Student: Which surface of the target does this antibody Fv cover? The target is small ribosomal subunit protein bS6 from a Halanaerobiaceae bacterium.

Target sequence: MTRLYETAFVLRPDLEEEARDALLERIKGIITDNQGEIVEVDVWGNKKLAYEINKYDTGFYVIMTFKGGTALVKELERNFRILDGVLRSLVINKEG

Starting design: VH: EVQLVESGGGLVQPGGSLRLSCAASGFTVSDDWIHWVRQAPGKGLEWIGEIKAGEDAKNVHEKFKDRFTISVDKAKNSAYLQMNSLRAEDTAVYYCTRMDTWGSADGDNDVWGQGTLVTVSS VL: DIQLTQSPSSLSASVGDRVTITCRASESLNGFPYILLQWYQQKPGKAPKLLIYAASYLQSGVPSRFSGSGSGTDFTLTISSLQPEDFATYYCQQAEGGPTFGQGTKLEIK

Co-folded model of the target and the binder:
Amino acid sequence: MTRLYETAFVLRPDLEEEARDALLERIKGIITDNQGEIVEVDVWGNKKLAYEINKYDTGFYVIMTFKGGTALVKELERNFRILDGVLRSLVINKEG
Amino acid sequence: EVQLVESGGGLVQPGGSLRLSCAASGFTVSDDWIHWVRQAPGKGLEWIGEIKAGEDAKNVHEKFKDRFTISVDKAKNSAYLQMNSLRAEDTAVYYCTRMDTWGSADGDNDVWGQGTLVTVSS
Amino acid sequence: DIQLTQSPSSLSASVGDRVTITCRASESLNGFPYILLQWYQQKPGKAPKLLIYAASYLQSGVPSRFSGSGSGTDFTLTISSLQPEDFATYYCQQAEGGPTFGQGTKLEIK
């Protein structure tokens, strides 16, 4: 039915705290609205990027562990691309 | 259907300029990271740079910053590679691609154009 | 720049063989939060195709005979039972620094 996934995503460091928190809640909502279960949210905060993106040398890192199906993963990855304020993301299947 | 199509390649003399186009269909080009990668004849892949216009973010490899510029035209749903002061060593097939340098779990995110050949010769 | 050196530069093998291609990084890829090392396949006249991401995770739709492993400076792509359609050039790519590709490994099938 479901599998254990992990996602790391990097938000723009210049987001106001309120806007950043709202974006994080929206990302959580995508998971729960698509029959997913959030297992853990690990907020690492601002960290130096592996390499600078022209304008940014830091990013706001969040690691989330969740359970869900492949349809959820597709929807989550789609939203990471279009949501304003998401610089980078990756989803891995922890069971495969 | 998600598609990228490069155009604008051709023969140019050393010192000349060319603008390559990357027309996107099936998605909004400014929403995604768009990269330029080139491949000289018989050689390997070389990353040039990336742009995510919706986030006002771009990065061009130091080797190319002085001569190459990446941009997006949202109205035409297209990305561009402006190449100036071209040299023989710039002869290559140029690809535009929607990819994430971190990789992607979903194969549908990895989209490449067919490539456009640039030949720099006197 | 982090340089990636692949070996061998080329090889020939038979259908059914186990094939191993290596990629060595000029400095350690630290793996935080993931090791940003990918493997691409490119067939003649075609654009590259992603096979492996984050060193060891298989892209959707890629056959399970492909696998990736490694850490630090040393990474490996393995094809457990070579098929005729695996004739291609393989590239590793890292994004721990500014993105770079290895020089490629050409695989020819006898």

Tutor: It covers a face of strands, including the target's W44, R88 and L90, a loop around Y51, and a helix bearing K74, E77 and R81. Numbering runs sequentially along each chain, without an antibody scheme. Every structure and binding effect we discuss is computed, not measured.

Student: Heavy-chain D31 rests on the target's I82, and light-chain Y53, in the framework, on its L90. True or false: heavy-chain D31P + light-chain Y53D would boost predicted affinity.

Tutor: False; it falls steeply, and no reliable pose emerges. Proline may strain the loop, or aspartate may be a poor neighbor for a leucine. This pair cannot separate the two.

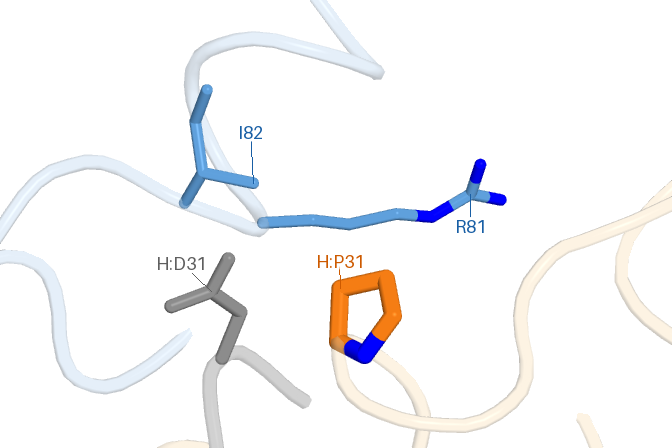
Heavy-chain D31P near target R81 and I82, with the old side chain gray, the new one orange and target residues blue. Each close-up shows one of several predicted models, with close polar atoms joined by dashes; some don't hold up in repeat predictions, and the text doesn't count them.

Student: Heavy-chain G54 grazes the target's D84, and light-chain G97 its A50 and Y51. Where does heavy-chain G54T + light-chain G97Y stand against the starting design?

Tutor: About level in predicted binding. The tyrosine packs against target A50, while the threonine finds no lasting partner. Heavy-chain A105 gains packing, but hydrogen bonds to the target's V86 and L87 backbone and a salt bridge to its R12 disappear, so gains and losses may cancel.

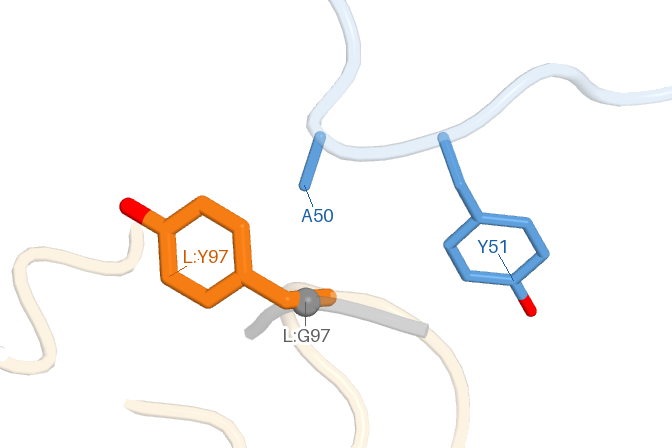
Light-chain G97Y beside target A50 and Y51.

Student: Heavy-chain E50 hydrogen-bonds to the target's Y51 and forms a salt bridge with its R88. Is E50G harmful or helpful?

Tutor: Harmful, by prediction, and the complex can no longer be placed with confidence. Glycine has no side chain to serve either partner, which suggests that this carboxylate helps anchor the binder.

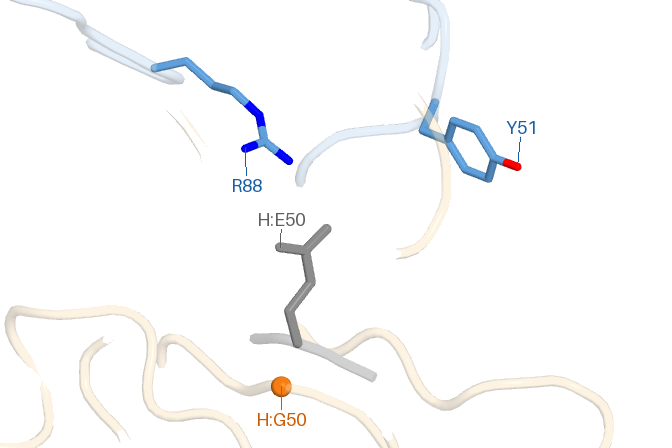
Heavy-chain E50G with target Y51 and R88.

Student: Light-chain G98 only brushes the target's Y51. In which direction does G98S push binding?

Tutor: Nowhere; predicted binding stays put. Serine touches that tyrosine just as lightly, so there seems to be room for a small side chain but little for it to do.

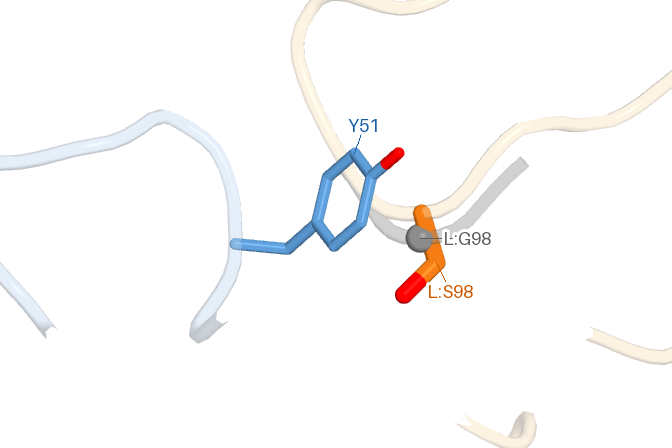
Light-chain G98S next to target Y51.

Student: Heavy-chain D31 sits against the target's I82. Can D31G be regarded as beneficial?

Tutor: No, it is predicted to be inconsequential. Glycine merely skims target R81 and I82, so the aspartate appears dispensable. The earlier collapse therefore probably came from introducing proline or from light-chain Y53D.

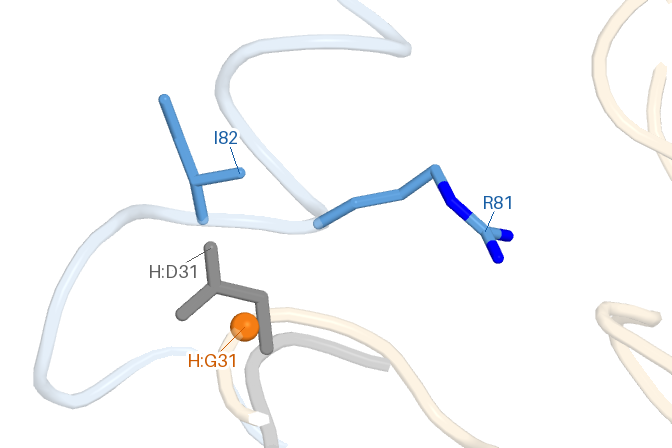
Heavy-chain D31G near target R81 and I82.

Student: Heavy-chain T101 hydrogen-bonds to the target's Y51, and light-chain F32 lies on its W44. Does heavy-chain T101V + light-chain F32Y make a weaker binder?

Tutor: Not weaker; stronger, in the prediction, and this variant becomes the current lead. Valine gives up the hydrogen bond and sits lightly against target Y51 and R88, while tyrosine keeps the packing on W44. A nonpolar group may suit the first site, or an added hydroxyl the second, but the contacts don't settle it.

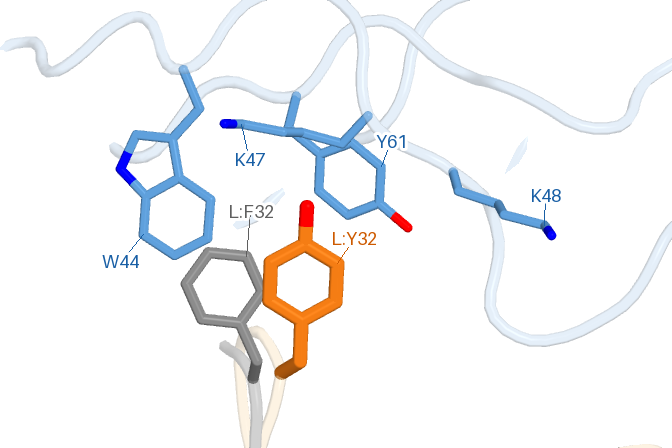
Light-chain F32Y among target W44, K47, K48 and Y61.

Student: Heavy-chain D106 pairs with the target's K74 and makes a backbone hydrogen bond to its E77, a like charge. Light-chain Y32 covers the target's W44. True or false: heavy-chain D106N + light-chain Y32E would raise affinity.

Tutor: False; computed affinity stays level. Both new residues still pack, on target K74 and W44 respectively. Asparagine loses the salt bridge and hydrogen bond, but it also removes a negative charge near target E77, which may compensate.

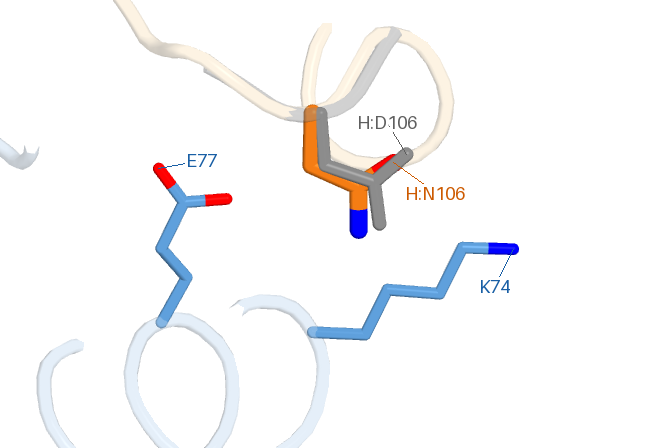
Heavy-chain D106N with target K74 and E77.

Student: Light-chain L36 has slight contact with the target's L90, as light-chain G97 does with its A50 and Y51. Where does L36M + G97M stand relative to the current lead?

Tutor: Far behind in predicted binding. The methionines make the same faint contacts, which explains little. Elsewhere, heavy-chain D106 and D108 both lose their salt bridges to target K74, and light-chain Y34 leaves target A8. The binder may sit differently, though neither substitution can be singled out.

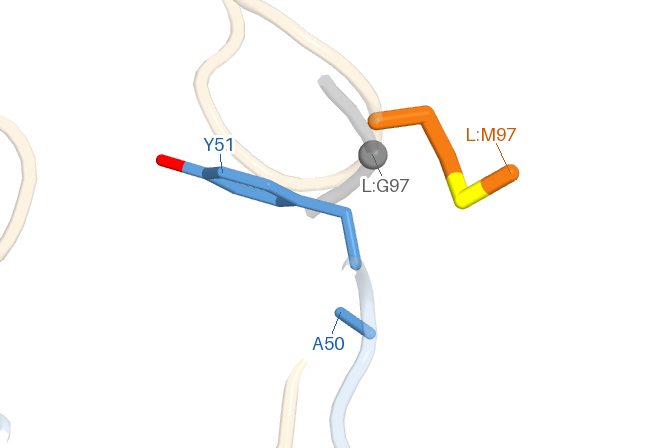
Light-chain G97M beside target A50 and Y51.

Student: Light-chain Y32 packs against the target's W44, and light-chain G97 lies at the edge of its A50 and Y51. Is Y32K + G97Q harmful or helpful?

Tutor: Neither, according to the prediction. Lysine still rests on the tryptophan, and glutamine hardly engages. With either charge tolerated at light-chain 32, albeit in paired substitutions, an aromatic ring seems optional there.

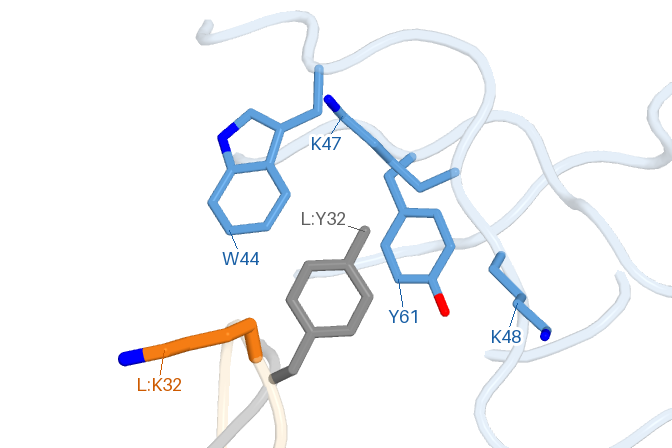
Light-chain Y32K among target W44, K47, K48 and Y61.

Student: Heavy-chain E55 forms a salt bridge with the target's R12, hydrogen-bonds to its G85 backbone, and packs on its D84, G85 and L87. Which way does E55A push binding?

Tutor: Upward, as modelled, so the current lead now carries it too. Alanine keeps the packing on target D84, and heavy-chain K52 gains a hydrogen bond to the target's L83 backbone. The glutamate sat close to the negative D84, and relieving that repulsion plausibly outweighs the lost salt bridge.

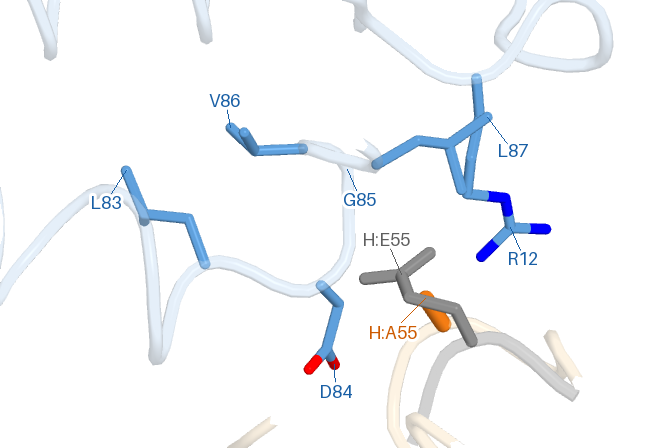
Heavy-chain E55A with target R12 and the stretch from L83 to L87.

Student: Heavy-chain D100 scarcely reaches the target's S89. Can D100S be considered beneficial?

Tutor: Yes, it is predicted to be beneficial, and it joins the current lead. Serine reaches S89 just as faintly, so contacts don't account for the gain. Perhaps an unpaired charge was costly to shield from water, or serine suits the loop's shape.

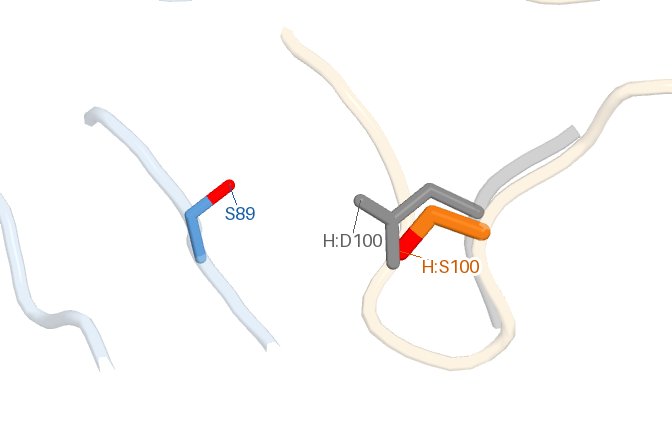
Heavy-chain D100S near target S89.

Student: Heavy-chain K58 hydrogen-bonds through its backbone to the target's N54. I wonder whether K58I weakens the binder.

Tutor: Not weaker, just equivalent in the prediction. Isoleucine keeps those bonds, and neighboring heavy-chain N59 picks up packing on target I53. A backbone contact can evidently survive a very different side chain.

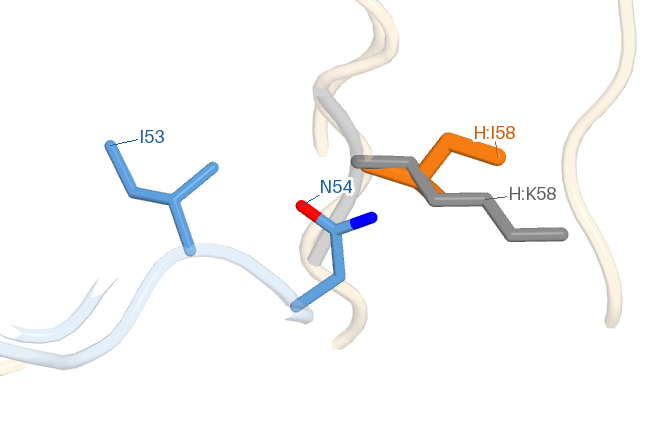
Heavy-chain K58I alongside target I53 and N54.

Student: Light-chain P99 packs against the target's Y51. True or false: P99M would increase affinity.

Tutor: False; predicted affinity drops sharply. Methionine hardly meets the tyrosine, and heavy-chain K52 and A55 lose hydrogen bonds to target L83 and Y56, despite some new contacts elsewhere. Proline's compact ring probably both fits the aromatic side chain and holds its own loop in shape.

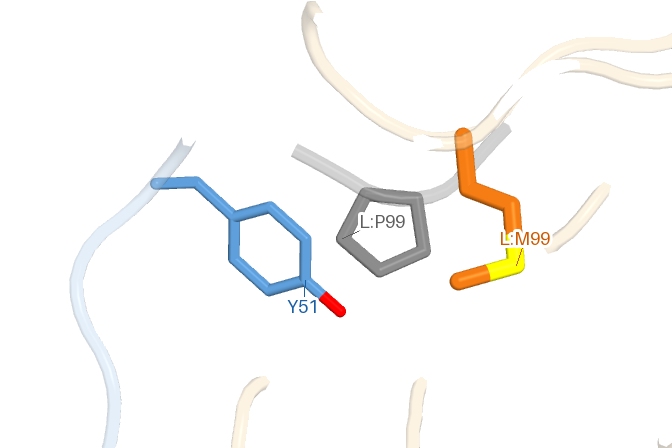
Light-chain P99M next to target Y51.

Student: Heavy-chain S100 grazes the target's S89, while heavy-chain D106 has its salt bridge to the target's K74 and backbone bond to its E77. Where does S100P + D106S stand?

Tutor: Far behind the current lead, by prediction. Serine keeps only the bond to target E77, proline has no stable contact, and the heavy chain loses polar links to target N54, K55 and Y56. Since the D106N variant lost the same salt bridge and stayed level, I suspect proline distorts the loop, but it isn't tested alone.

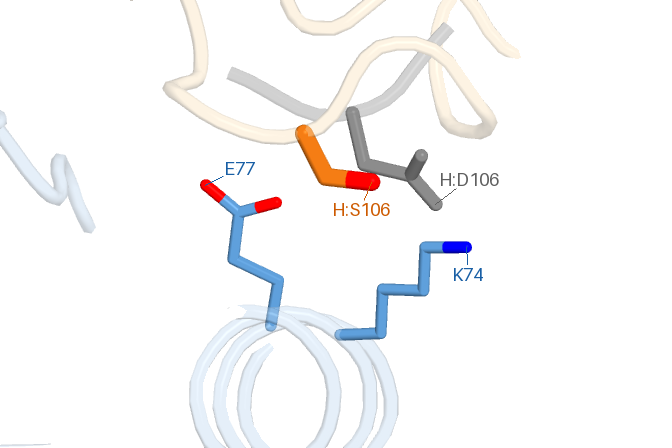
Heavy-chain D106S with target K74 and E77.

Student: Heavy-chain G54 lightly touches the target's R12 and D84, and light-chain P99 rests on its Y51. Is heavy-chain G54S + light-chain P99L harmful or helpful?

Tutor: Very harmful, the prediction says. Serine only skims target D84. Leucine makes no consistent contact, and heavy-chain N59 also leaves target Y51, although heavy-chain V101 now packs there. Losing the proline is the likelier cause, given P99M and the level result for the G54T variant.

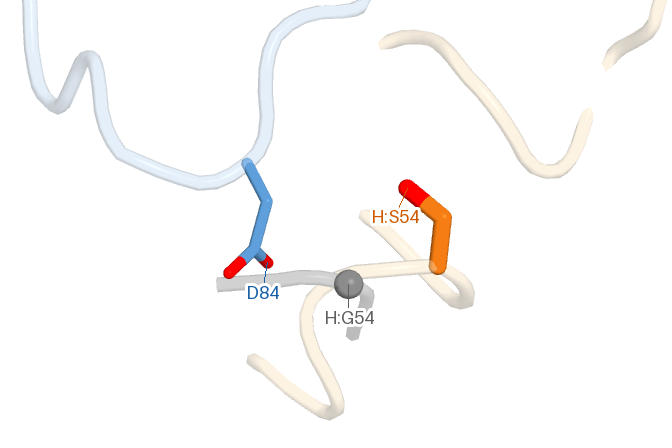
Heavy-chain G54S near target D84.

Student: Heavy-chain N109 hydrogen-bonds to the target's E77 and R81. In which direction does N109I move binding?

Tutor: Steeply downward, as computed. Isoleucine packs against both residues but cannot hydrogen-bond with its side chain, and heavy-chain bonds to target N54 and Y56 also go. An amide can both donate and accept, which probably suits these oppositely charged partners better than a hydrocarbon does.

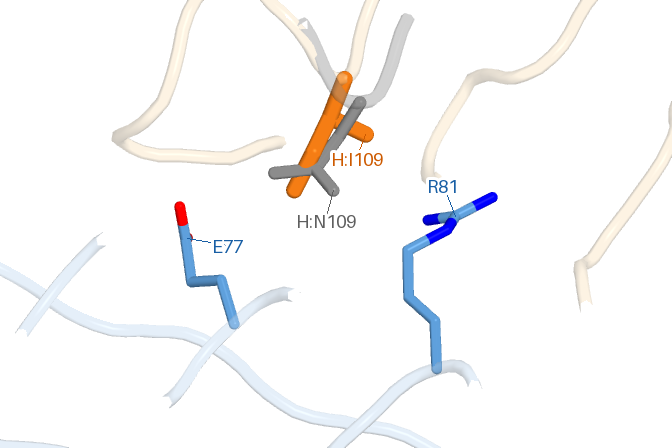
Heavy-chain N109I with target E77 and R81.

Student: Which design is best overall?

Tutor: The one carrying heavy-chain E55A + D100S + T101V and light-chain F32Y. It is predicted to bind far better than the start, with a confidently modelled interface.

Final design: VH: EVQLVESGGGLVQPGGSLRLSCAASGFTVSDDWIHWVRQAPGKGLEWIGEIKAGADAKNVHEKFKDRFTISVDKAKNSAYLQMNSLRAEDTAVYYCTRMSVWGSADGDNDVWGQGTLVTVSS VL: DIQLTQSPSSLSASVGDRVTITCRASESLNGYPYILLQWYQQKPGKAPKLLIYAASYLQSGVPSRFSGSGSGTDFTLTISSLQPEDFATYYCQQAEGGPTFGQGTKLEIK

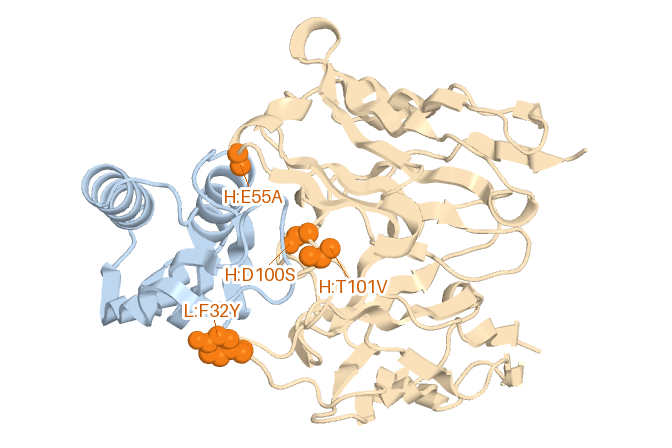
The whole final complex, with the target pale blue, the binder pale orange and side chains that differ from the start as orange spheres.

Student: So what does this target want from a binder?

Tutor: The predictions favor a carboxylate at heavy-chain 50 for the target's Y51 and R88, proline at light-chain 99 against that same tyrosine, and asparagine at heavy-chain 109 for the target's E77 and R81. Replacing any of these alone lowers predicted binding.

Over the target's strands, the models keep aromatic packing from heavy-chain W33 and W102 and light-chain Y34, Y53 and Y57. On its helix, heavy-chain D32 pairs with R81, and heavy-chain D106 and D108 with K74. None of these binder residues is tested singly.

The predictions also favor small, uncharged side chains at heavy-chain 55 and 100, and valine at heavy-chain 101 together with tyrosine at light-chain 32. Heavy-chain 31 and 58 and light-chain 98 show some latitude. They argue against glutamate at heavy-chain 55 beside the target's D84, against trading heavy-chain N109's hydrogen bonds for hydrophobic bulk and, less certainly, against new prolines in the heavy-chain loops.